How does an antibody grip a surface where charged and greasy side chains sit side by side? The target, a PadR N-terminal domain-containing transcription regulator from the Bacteroidota/Chlorobiota group, offers lysines, glutamates and hydrophobic residues across helices, strands and loops.

Target sequence: MPLITRTEEIILTAIIILKGNAYGITIRDYIKKVTGEEWSFANIYDPLNKLTQKEYVRKIEGEPTPERGGRRKILYEITKDGMLALKEIQEVNKTILFDLQNTAFGKL

Starting antibody Fv: VH: QVQLVQSGAEVKKPGSSVKVSCKASGGTLSNYIISWVRQAPGQGLEWMGGIRPNRGTANYAQKFQGRVTITADESTSTAYMELSSLRSEDTAVYYCARDLARTLTDMDIWGQGTMVTVSS VL: DIQMTQSPSTLSASVGDRVTITCRASRDILVVSAWYQQKPGKAPKLLIYLDILLQSGVPSRFSGSGSGTEFTLTISSLQPDDFATYYCQQERKDSLITFGGGTKVEIK

Predicted complex (target, then binder):
Amino acid sequence: MPLITRTEEIILTAIIILKGNAYGITIRDYIKKVTGEEWSFANIYDPLNKLTQKEYVRKIEGEPTPERGGRRKILYEITKDGMLALKEIQEVNKTILFDLQNTAFGKL
Amino acid sequence: QVQLVQSGAEVKKPGSSVKVSCKASGGTLSNYIISWVRQAPGQGLEWMGGIRPNRGTANYAQKFQGRVTITADESTSTAYMELSSLRSEDTAVYYCARDLARTLTDMDIWGQGTMVTVSS
Amino acid sequence: DIQMTQSPSTLSASVGDRVTITCRASRDILVVSAWYQQKPGKAPKLLIYLDILLQSGVPSRFSGSGSGTEFTLTISSLQPDDFATYYCQQERKDSLITFGGGTKVEIK
């Protein structure tokens, strides 16, 4: 399987941190907290849909709330395969950083 | 509330086979992974294999390949584990356990266990 | 194949102690881990899954961590109900599962 993208990595991480309270609004808020950027809902839902198709996350209907006009939120949970994909890209990132630190560029 | 109810204790002779059943009560097996885990007296847990109903195939630990057959019947919400060519070291409690294939949990619901005693 | 070394095999502790149990894979293969508690005559009970996530109904004094090939279960303040045997589990991408040898936590 191909490595996940940087965007997918950030979203999977958000889903883990949010511990069962991960939906569009909370994911966006987490991303803004850690990156300083306000992502559009399209930039959040497009990668969520791809992660769902890969079975790296799953959708769960949450409870209706008065704030949402009685509509149920769609919650996201990471799967075992999603966690393994996240661990894989994190190992690649460690290798890249180690290699950079041992070159002329990394010793500036 | 989903419960896994296993068939009763068995006493078997060496060389024979045993088939243990595991029925889901208050739910179905259609979206779950069912694993079989055994525990010999005073020993640790040993995974034997599992079945993915949505994929129609079972995976087995190498130690049991060729001796164990794991099946599931979704219409009756029952899984089965059959172990052939029994030896005295197969004396153990055999558990079935459920893993939600679409959730984050591992083996969150366990059957009560089935004692299988292999003696001459 | 992966060998799992769980240590210690037996641990003597007093109520209130901080207890740490370690599970180590023999090779650097990507896995997800889980932890189970078992009392005599009972089926195992899931405590921690996906390395770090607490199963519903499990007290917050239990926590999990993992990095590379090493996974830990920590009980921050041991209670009388916690004297039991603990097992680590790991699952590979191909859905093969391996248990550690177990750690019996006894009254000192």
């Amino acid at each position: 399987m191909p490595l996940i993208t940087r965007t997918e990595e950030i979203i999977l991480t958000a889903i883990i941190i949010l511990k069962g309270n991960a939906y569009g609004i909370t994911i966006r808020d987490y991303i803004k907290k850690v990156t300083g950027e306000e992502w559009s809902f399209a930039n959040i839902y497009d990668p969520l849909n791809k992660l769902t198709q890969k079975e790296y996350v799953r959708k769960i209907e949450g409870e209706p709330t008065p704030e949402r006009g009685g509509r149920r939120k769609i919650l996201y949970e990471i799967t075992k395969d999603g966690m393994l994909a996240l661990k894989e890209i994190q190992e690649v990132n460690k290798t890249i950083l180690f290699d950079l630190q041992n070159t002329a560029f990394g010793k500036l | 509330q989903v419960q896994l109810v296993q068939s009763g204790a068995e006493v078997k002779k060496p060389g024979s086979s045993v088939k243990v059943s595991c029925k889901a009560s208050g739910g179905t097996l259609s979206n779950y992974i069912i694993s079989w885990v055994r525990q010999a007296p005073g020993q640790g847990l040993e995974w034997m294999g599992g079945i993915r109903p949505n994929r129609g195939t079972a995976n087995y630990a190498q130690k049991f390949q060729g001796r164990v057959t794991i099946t599931a019947d979704e219409s009756t919400s029952t899984a089965y584990m059959e172990l052939s060519s029994l030896r005295s070291e197969d004396t153990a409690v055999y558990y079935c356990a459920r893993d939600l294939a679409r959730t984050l949990t591992d083996m969150d619901i366990w059957g009560q266990g089935t004692m299988v005693t292999v003696s001459s | 194949d992966i060998q799992m070394t769980q240590s210690p095999s037996t641990l003597s502790a007093s109520v209130g102690d901080r207890v740490t149990i370690t599970c180590r894979a023999s090779r650097d293969i990507l896995v997800v881990s889980a932890w189970y508690q078992q009392k005599p005559g009972k089926a195992p009970k899931l405590l921690i899954y996906l390395d770090i996530l607490l199963q519903s109904g499990v007290p917050s004094r239990f926590s999990g961590s993992g990095s590379g090939t090493e996974f830990t279960l920590t009980i921050s303040s041991l209670q009388p109900d916690d004297f039991a045997t603990y097992y680590c589990q790991q699952e590979r991408k191909d859905s093969l599962i391996t248990f550690g040898g177990g750690t019996k936590v006894e009254i000192k």

Numbering runs sequentially along each chain. All structures and binding effects here come from prediction, not laboratory measurement. Each design is compared with the parent, the best design so far.

## Design 1

With heavy-chain R55->V / light-chain D51->Y, is the complex predicted to be more or less stable?

Much less stable, with no reliable pose. Heavy-chain R55, in CDR-H2, has no steady target contact, whereas light-chain D51, in CDR-L2, forms a salt bridge with target K87. Tyrosine lacks that charge, a plausible cause, though the edits are not separated.

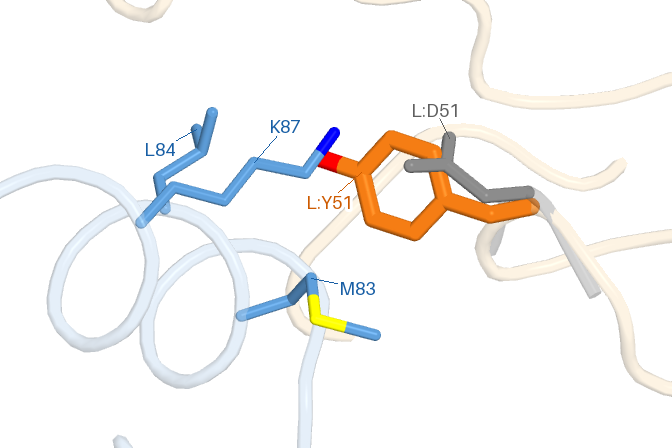
Light-chain D51->Y is laid onto the parent's pose near target M83, L84 and K87, with the old side chain gray, the new one orange and target residues blue. In every panel, a dashed line is a polar contact in that particular model; the discussion ignores those that don't recur across predictions.

## Design 2

Is predicted binding gained or reduced with heavy-chain L104->F / light-chain D51->W?

Reduced, and the pose becomes uncertain. In the parent, heavy-chain L104 of CDR-H3 rests against target E77, I78 and T79. Phenylalanine may crowd that spot, while tryptophan cannot form the salt bridge to target K87. Either could be responsible.

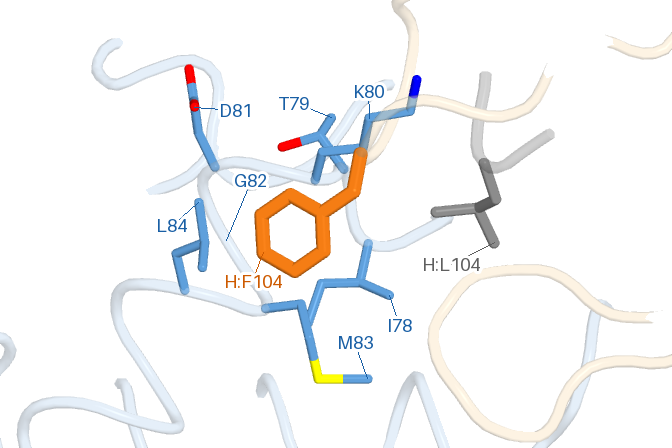
Heavy-chain L104->F is laid onto the parent's pose beside target residues I78 through L84.

## Design 3

Is heavy-chain T103->S favourable or unfavourable for predicted binding?

Neither; it looks neutral, so the parent stays. This CDR-H3 threonine only grazes target R58 and E77, and serine brushes target R58, I78, T79 and K80. The missing methyl group apparently contributes little.

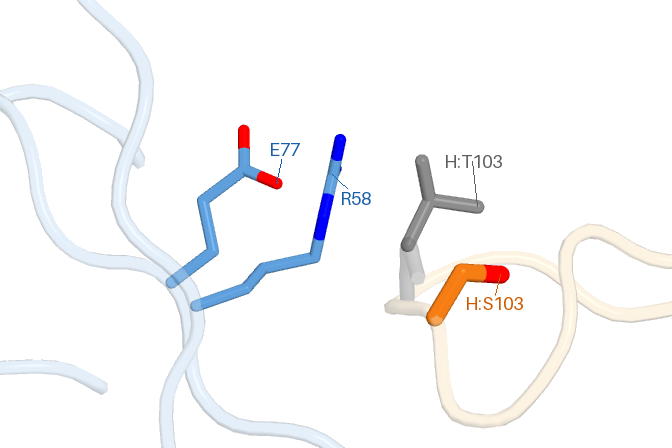
Heavy-chain T103->S is shown with target R58 and E77.

## Design 4

Should the heavy-chain L100->K design bind better or worse than the parent?

Better, by prediction, and it becomes the parent. Neither side chain at this CDR-H3 position holds a steady target contact. Elsewhere, light-chain S95 gains a hydrogen bond to target K80 and light-chain L50 leaves target M83. The effect may be indirect; the contacts do not settle it.

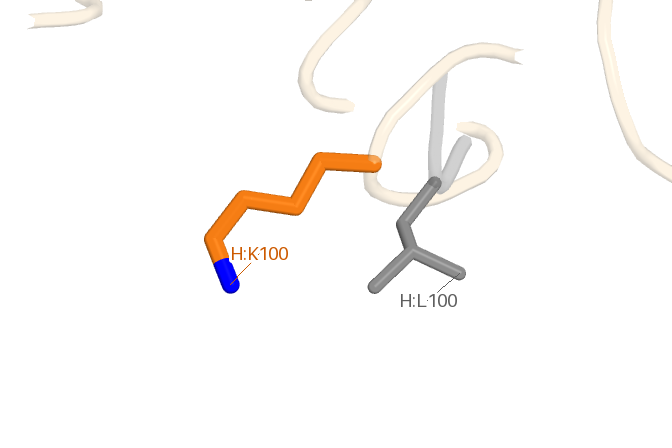
Heavy-chain L100->K is shown with no target residue close enough to draw.

## Design 5

Would light-chain L50->A / E91->R make the modelled complex more or less stable?

Less stable. Light-chain L50 lies against target I78, T79 and K80, while alanine touches only target M83. In CDR-L3, E91 forms a salt bridge with target K80; arginine puts a like charge there instead. Both edits plausibly hurt, despite new salt bridges from heavy-chain R52 to target E55 and heavy-chain D99 to target K80.

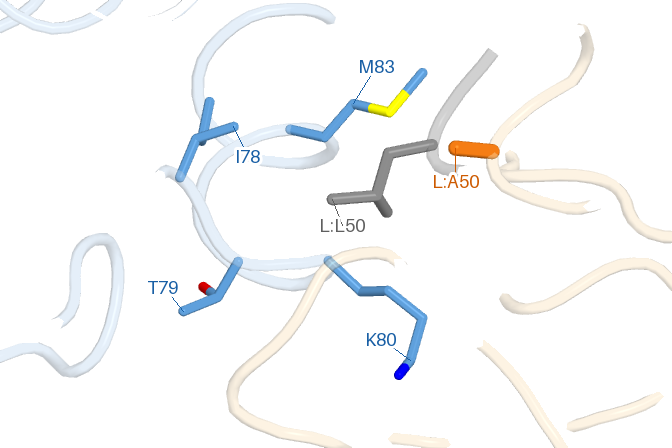
Light-chain L50->A is shown with target I78, T79, K80 and M83.

## Design 6

Does heavy-chain T105->I / light-chain D51->A raise or reduce predicted binding?

It reduces it sharply, leaving no dependable pose. Heavy-chain T105 sits against target K80, where isoleucine would add bulk and remove a hydroxyl. Alanine cannot pair with target K87, which suggests lost charge matters even without added bulk, although the edits are confounded.

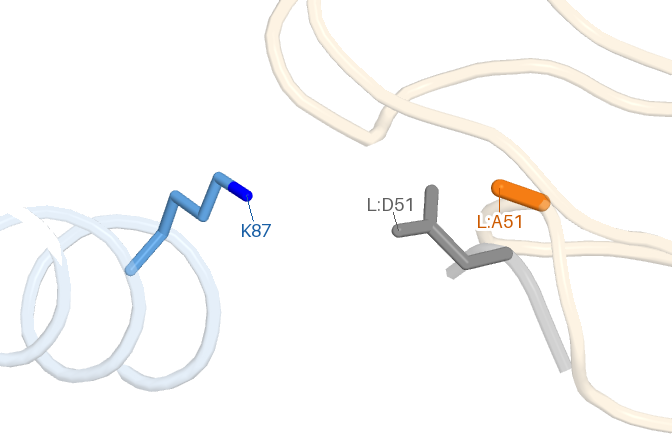
Light-chain D51->A is shown with target K87.

## Design 7

Is light-chain S95->G expected to be favourable or unfavourable for binding?

Neither, and the parent stays. This CDR-L3 serine hydrogen-bonds to target K80, while glycine makes no steady contact. That bond seems dispensable, so it probably does not explain the gain in design 4.

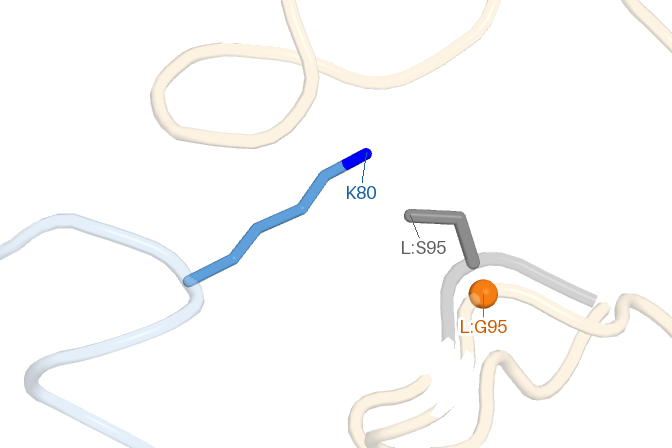
Light-chain S95->G is shown with target K80.

## Design 8

Is light-chain L30->K / L50->Y predicted to bind better or worse?

Worse. In CDR-L1, L30 leans on target K87 and E88; lysine loses the first contact but forms a salt bridge with the second. Tyrosine keeps the contacts of light-chain L50, adds target M83 and hydrogen-bonds to the target K80 backbone. However, heavy-chain T103 loses its contact with target T79 and its backbone-to-backbone bond with target K80, which may outweigh the additions.

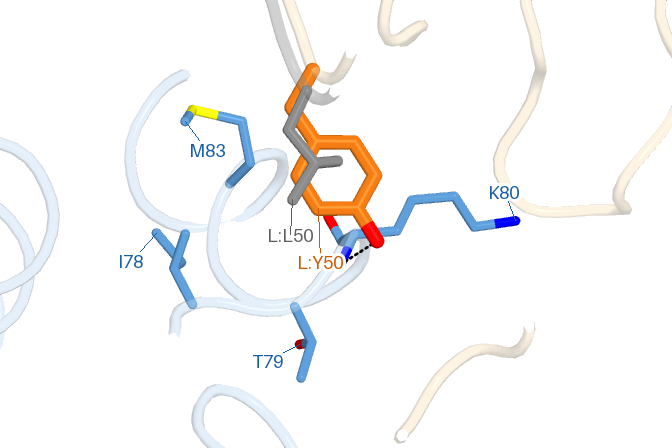
Light-chain L50->Y is shown with target I78, T79, K80 and M83.

## Design 9

With light-chain D51->F, is the predicted complex more or less stable?

Far less stable, and no convincing pose emerges. This edit stands alone, so the position itself matters. Trading the partner of target K87 for an uncharged ring probably removes an anchor.

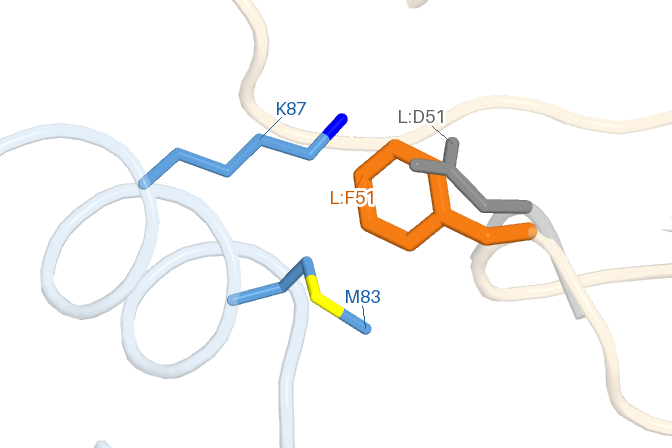
Light-chain D51->F is laid onto the parent's pose near target M83 and K87.

## Design 10

Is computed binding gained or reduced with heavy-chain A101->N / T103->L?

Gained, and both edits carry forward. Heavy-chain A101 only skims target R58, whereas asparagine settles against it. Leucine keeps threonine's contact with target T79 and backbone bond with target K80, and also reaches target E55 and R58. Longer side chains probably fill this edge better, but neither edit can take sole credit.

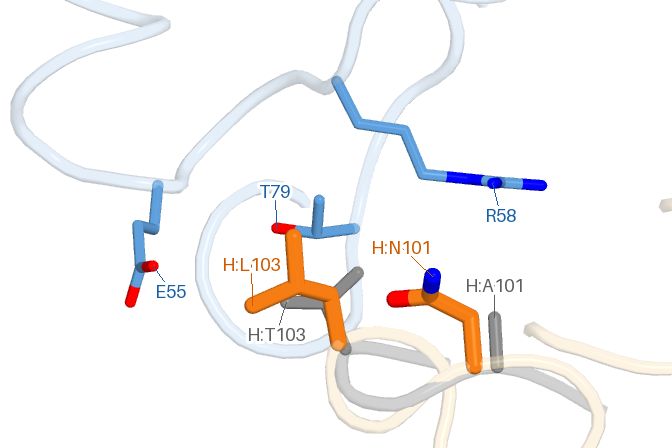
Heavy-chain A101->N / T103->L is shown with target E55, R58 and T79.

## Design 11

Is heavy-chain D106->A / light-chain S95->G favourable or unfavourable in the prediction?

Favourable, and both edits enter the parent. Heavy-chain D106 initially paired with target K80, but by now has no steady contact, and neither does alanine. Glycine gives up serine's hydrogen bond to that lysine. Meanwhile, heavy-chain L104 meets target R58, heavy-chain T105 meets target K80, and the light-chain R92 backbone bonds to target K80. The loops may settle better. Glycine alone looked neutral in an earlier parent, which hints at the alanine without proving it.

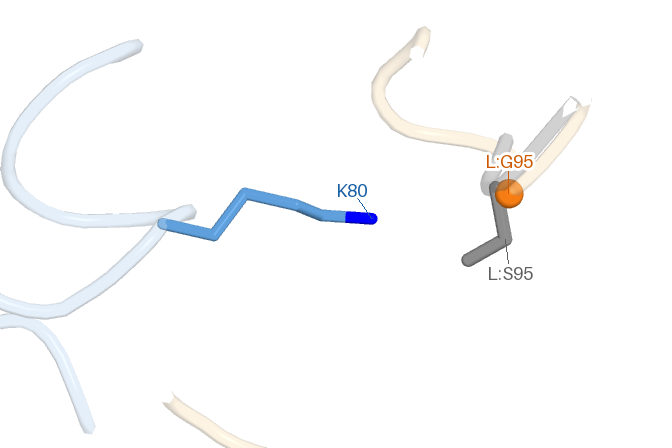
Light-chain S95->G is shown beside target K80.

## Design 12

Should heavy-chain L104->V / light-chain V31->T improve or weaken predicted binding?

Neither, so the parent stays. Valine touches target R58 as leucine does. Light-chain position 31 bonds to target K87 through its backbone, which threonine preserves. Light-chain L53 gains contact with target E77, while heavy-chain T105 loses target K80.

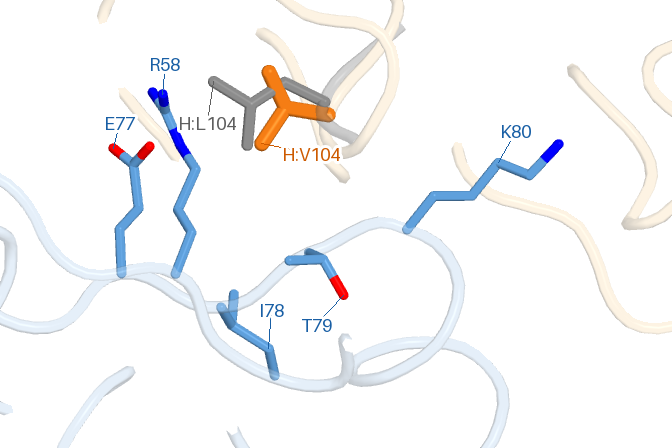
Heavy-chain L104->V is shown with target R58, E77, I78, T79 and K80.

## Design 13

Would heavy-chain L104->V / light-chain R92->T leave the modelled complex more or less stable?

About equally stable, and neither edit is kept. Valine again meets target R58, and heavy-chain T105 again loses target K80. Threonine retains the bond from light-chain position 92 to target K80, presumably because the backbone supplies it.

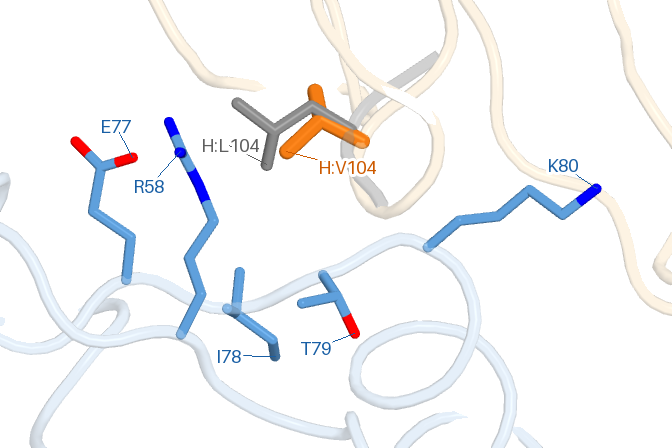
Heavy-chain L104->V appears among target R58, E77, I78, T79 and K80.

## Design 14

Is predicted binding gained or reduced with light-chain E91->Y?

Reduced. Tyrosine lies against target K80 and L84 but cannot replace glutamate's salt bridge. The light-chain R92 and K93 backbones also lose their bonds to target K80, although heavy-chain R102 gains one. Together with design 5, this suggests that position 91 needs negative charge.

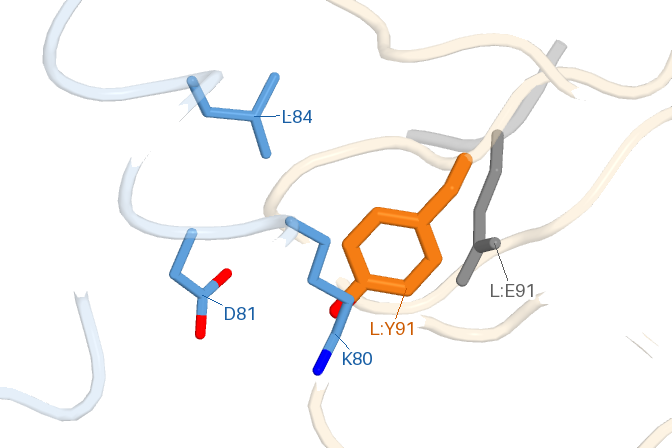
Light-chain E91->Y is shown with target K80, D81 and L84.

## Design 15

Is light-chain V32->F predicted to be favourable or unfavourable for binding?

Strongly unfavourable, with no trustworthy pose. This CDR-L1 valine nestles against target K80, M83 and L84. Phenylalanine is also hydrophobic, so the likely problem is its size.

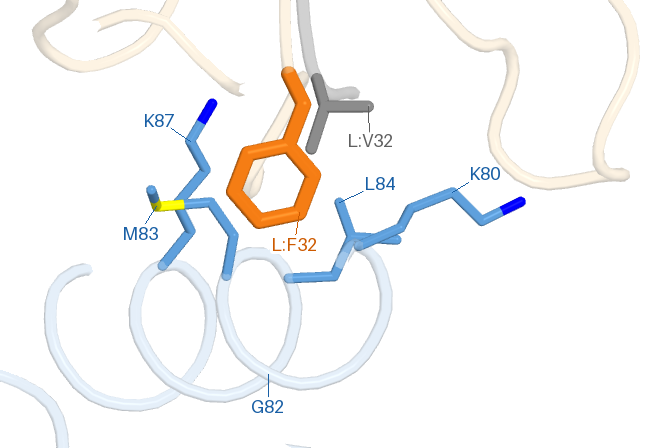
Light-chain V32->F is laid onto the parent's pose near target K80, G82, M83, L84 and K87.

## Design 16

Is light-chain D51->N / K93->E expected to bind better or worse?

Much worse, and the pose is unresolved. Asparagine resembles aspartate in shape but lacks the charge to pair with target K87. Light-chain K93 touches target L84 and bonds to target K80 through its backbone, so reversing its charge could also contribute.

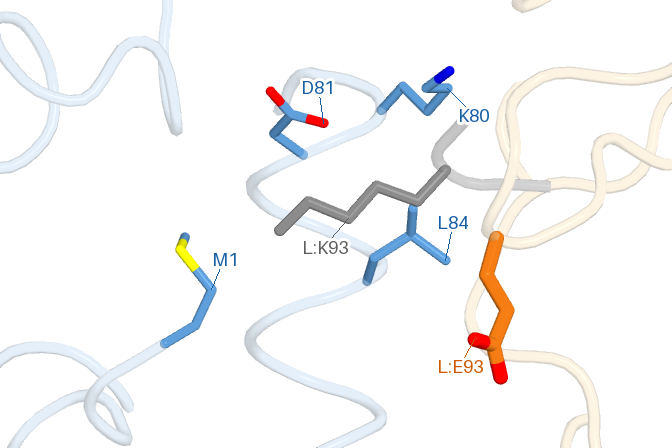
Light-chain K93->E is laid onto the parent's pose near target M1, K80, D81 and L84.

## What the target wants

Design 11 is best overall, carrying heavy-chain L100->K / A101->N / T103->L / D106->A and light-chain S95->G. Its predicted binding is far better than the start's, with moderate confidence in the interface.

Final sequence: VH: QVQLVQSGAEVKKPGSSVKVSCKASGGTLSNYIISWVRQAPGQGLEWMGGIRPNRGTANYAQKFQGRVTITADESTSTAYMELSSLRSEDTAVYYCARDKNRLLTAMDIWGQGTMVTVSS VL: DIQMTQSPSTLSASVGDRVTITCRASRDILVVSAWYQQKPGKAPKLLIYLDILLQSGVPSRFSGSGSGTEFTLTISSLQPDDFATYYCQQERKDGLITFGGGTKVEIK

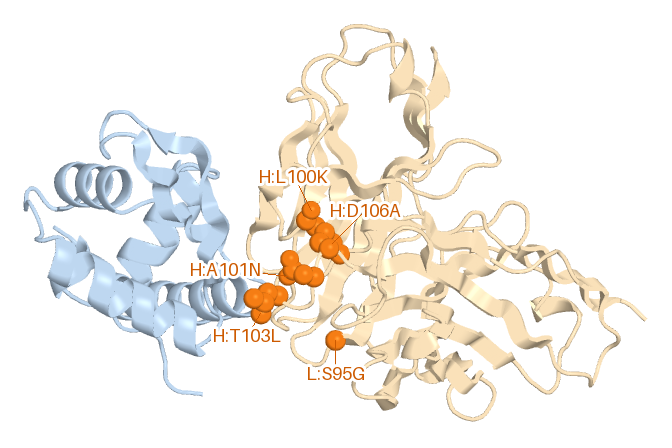
The final complex shows the target in pale blue, the binder in pale orange and side chains that differ from the start as orange spheres.

The predictions favour acidic partners for two target lysines: light-chain D51 for K87 and light-chain E91 for K80. Every design replacing either acid fares worse. They also favour a compact hydrophobic side chain at light-chain 32, against target M83 and L84, and, less certainly, leucines at light-chain 30 and 50.

On the heavy chain, the favoured arrangement has N101 and L103 near target R58, R102 pairing with target E55, and the L103 backbone bonded to target K80. Lysine at 100 helps for unclear reasons. Heavy-chain 104 accepts leucine or valine, and light-chain 31 and 92, which bond through their backbones, tolerate threonine.

The predictions argue against neutralising or reversing the two acids, putting a large ring at light-chain 32, or adding side-chain contacts at the expense of backbone bonds to target K80.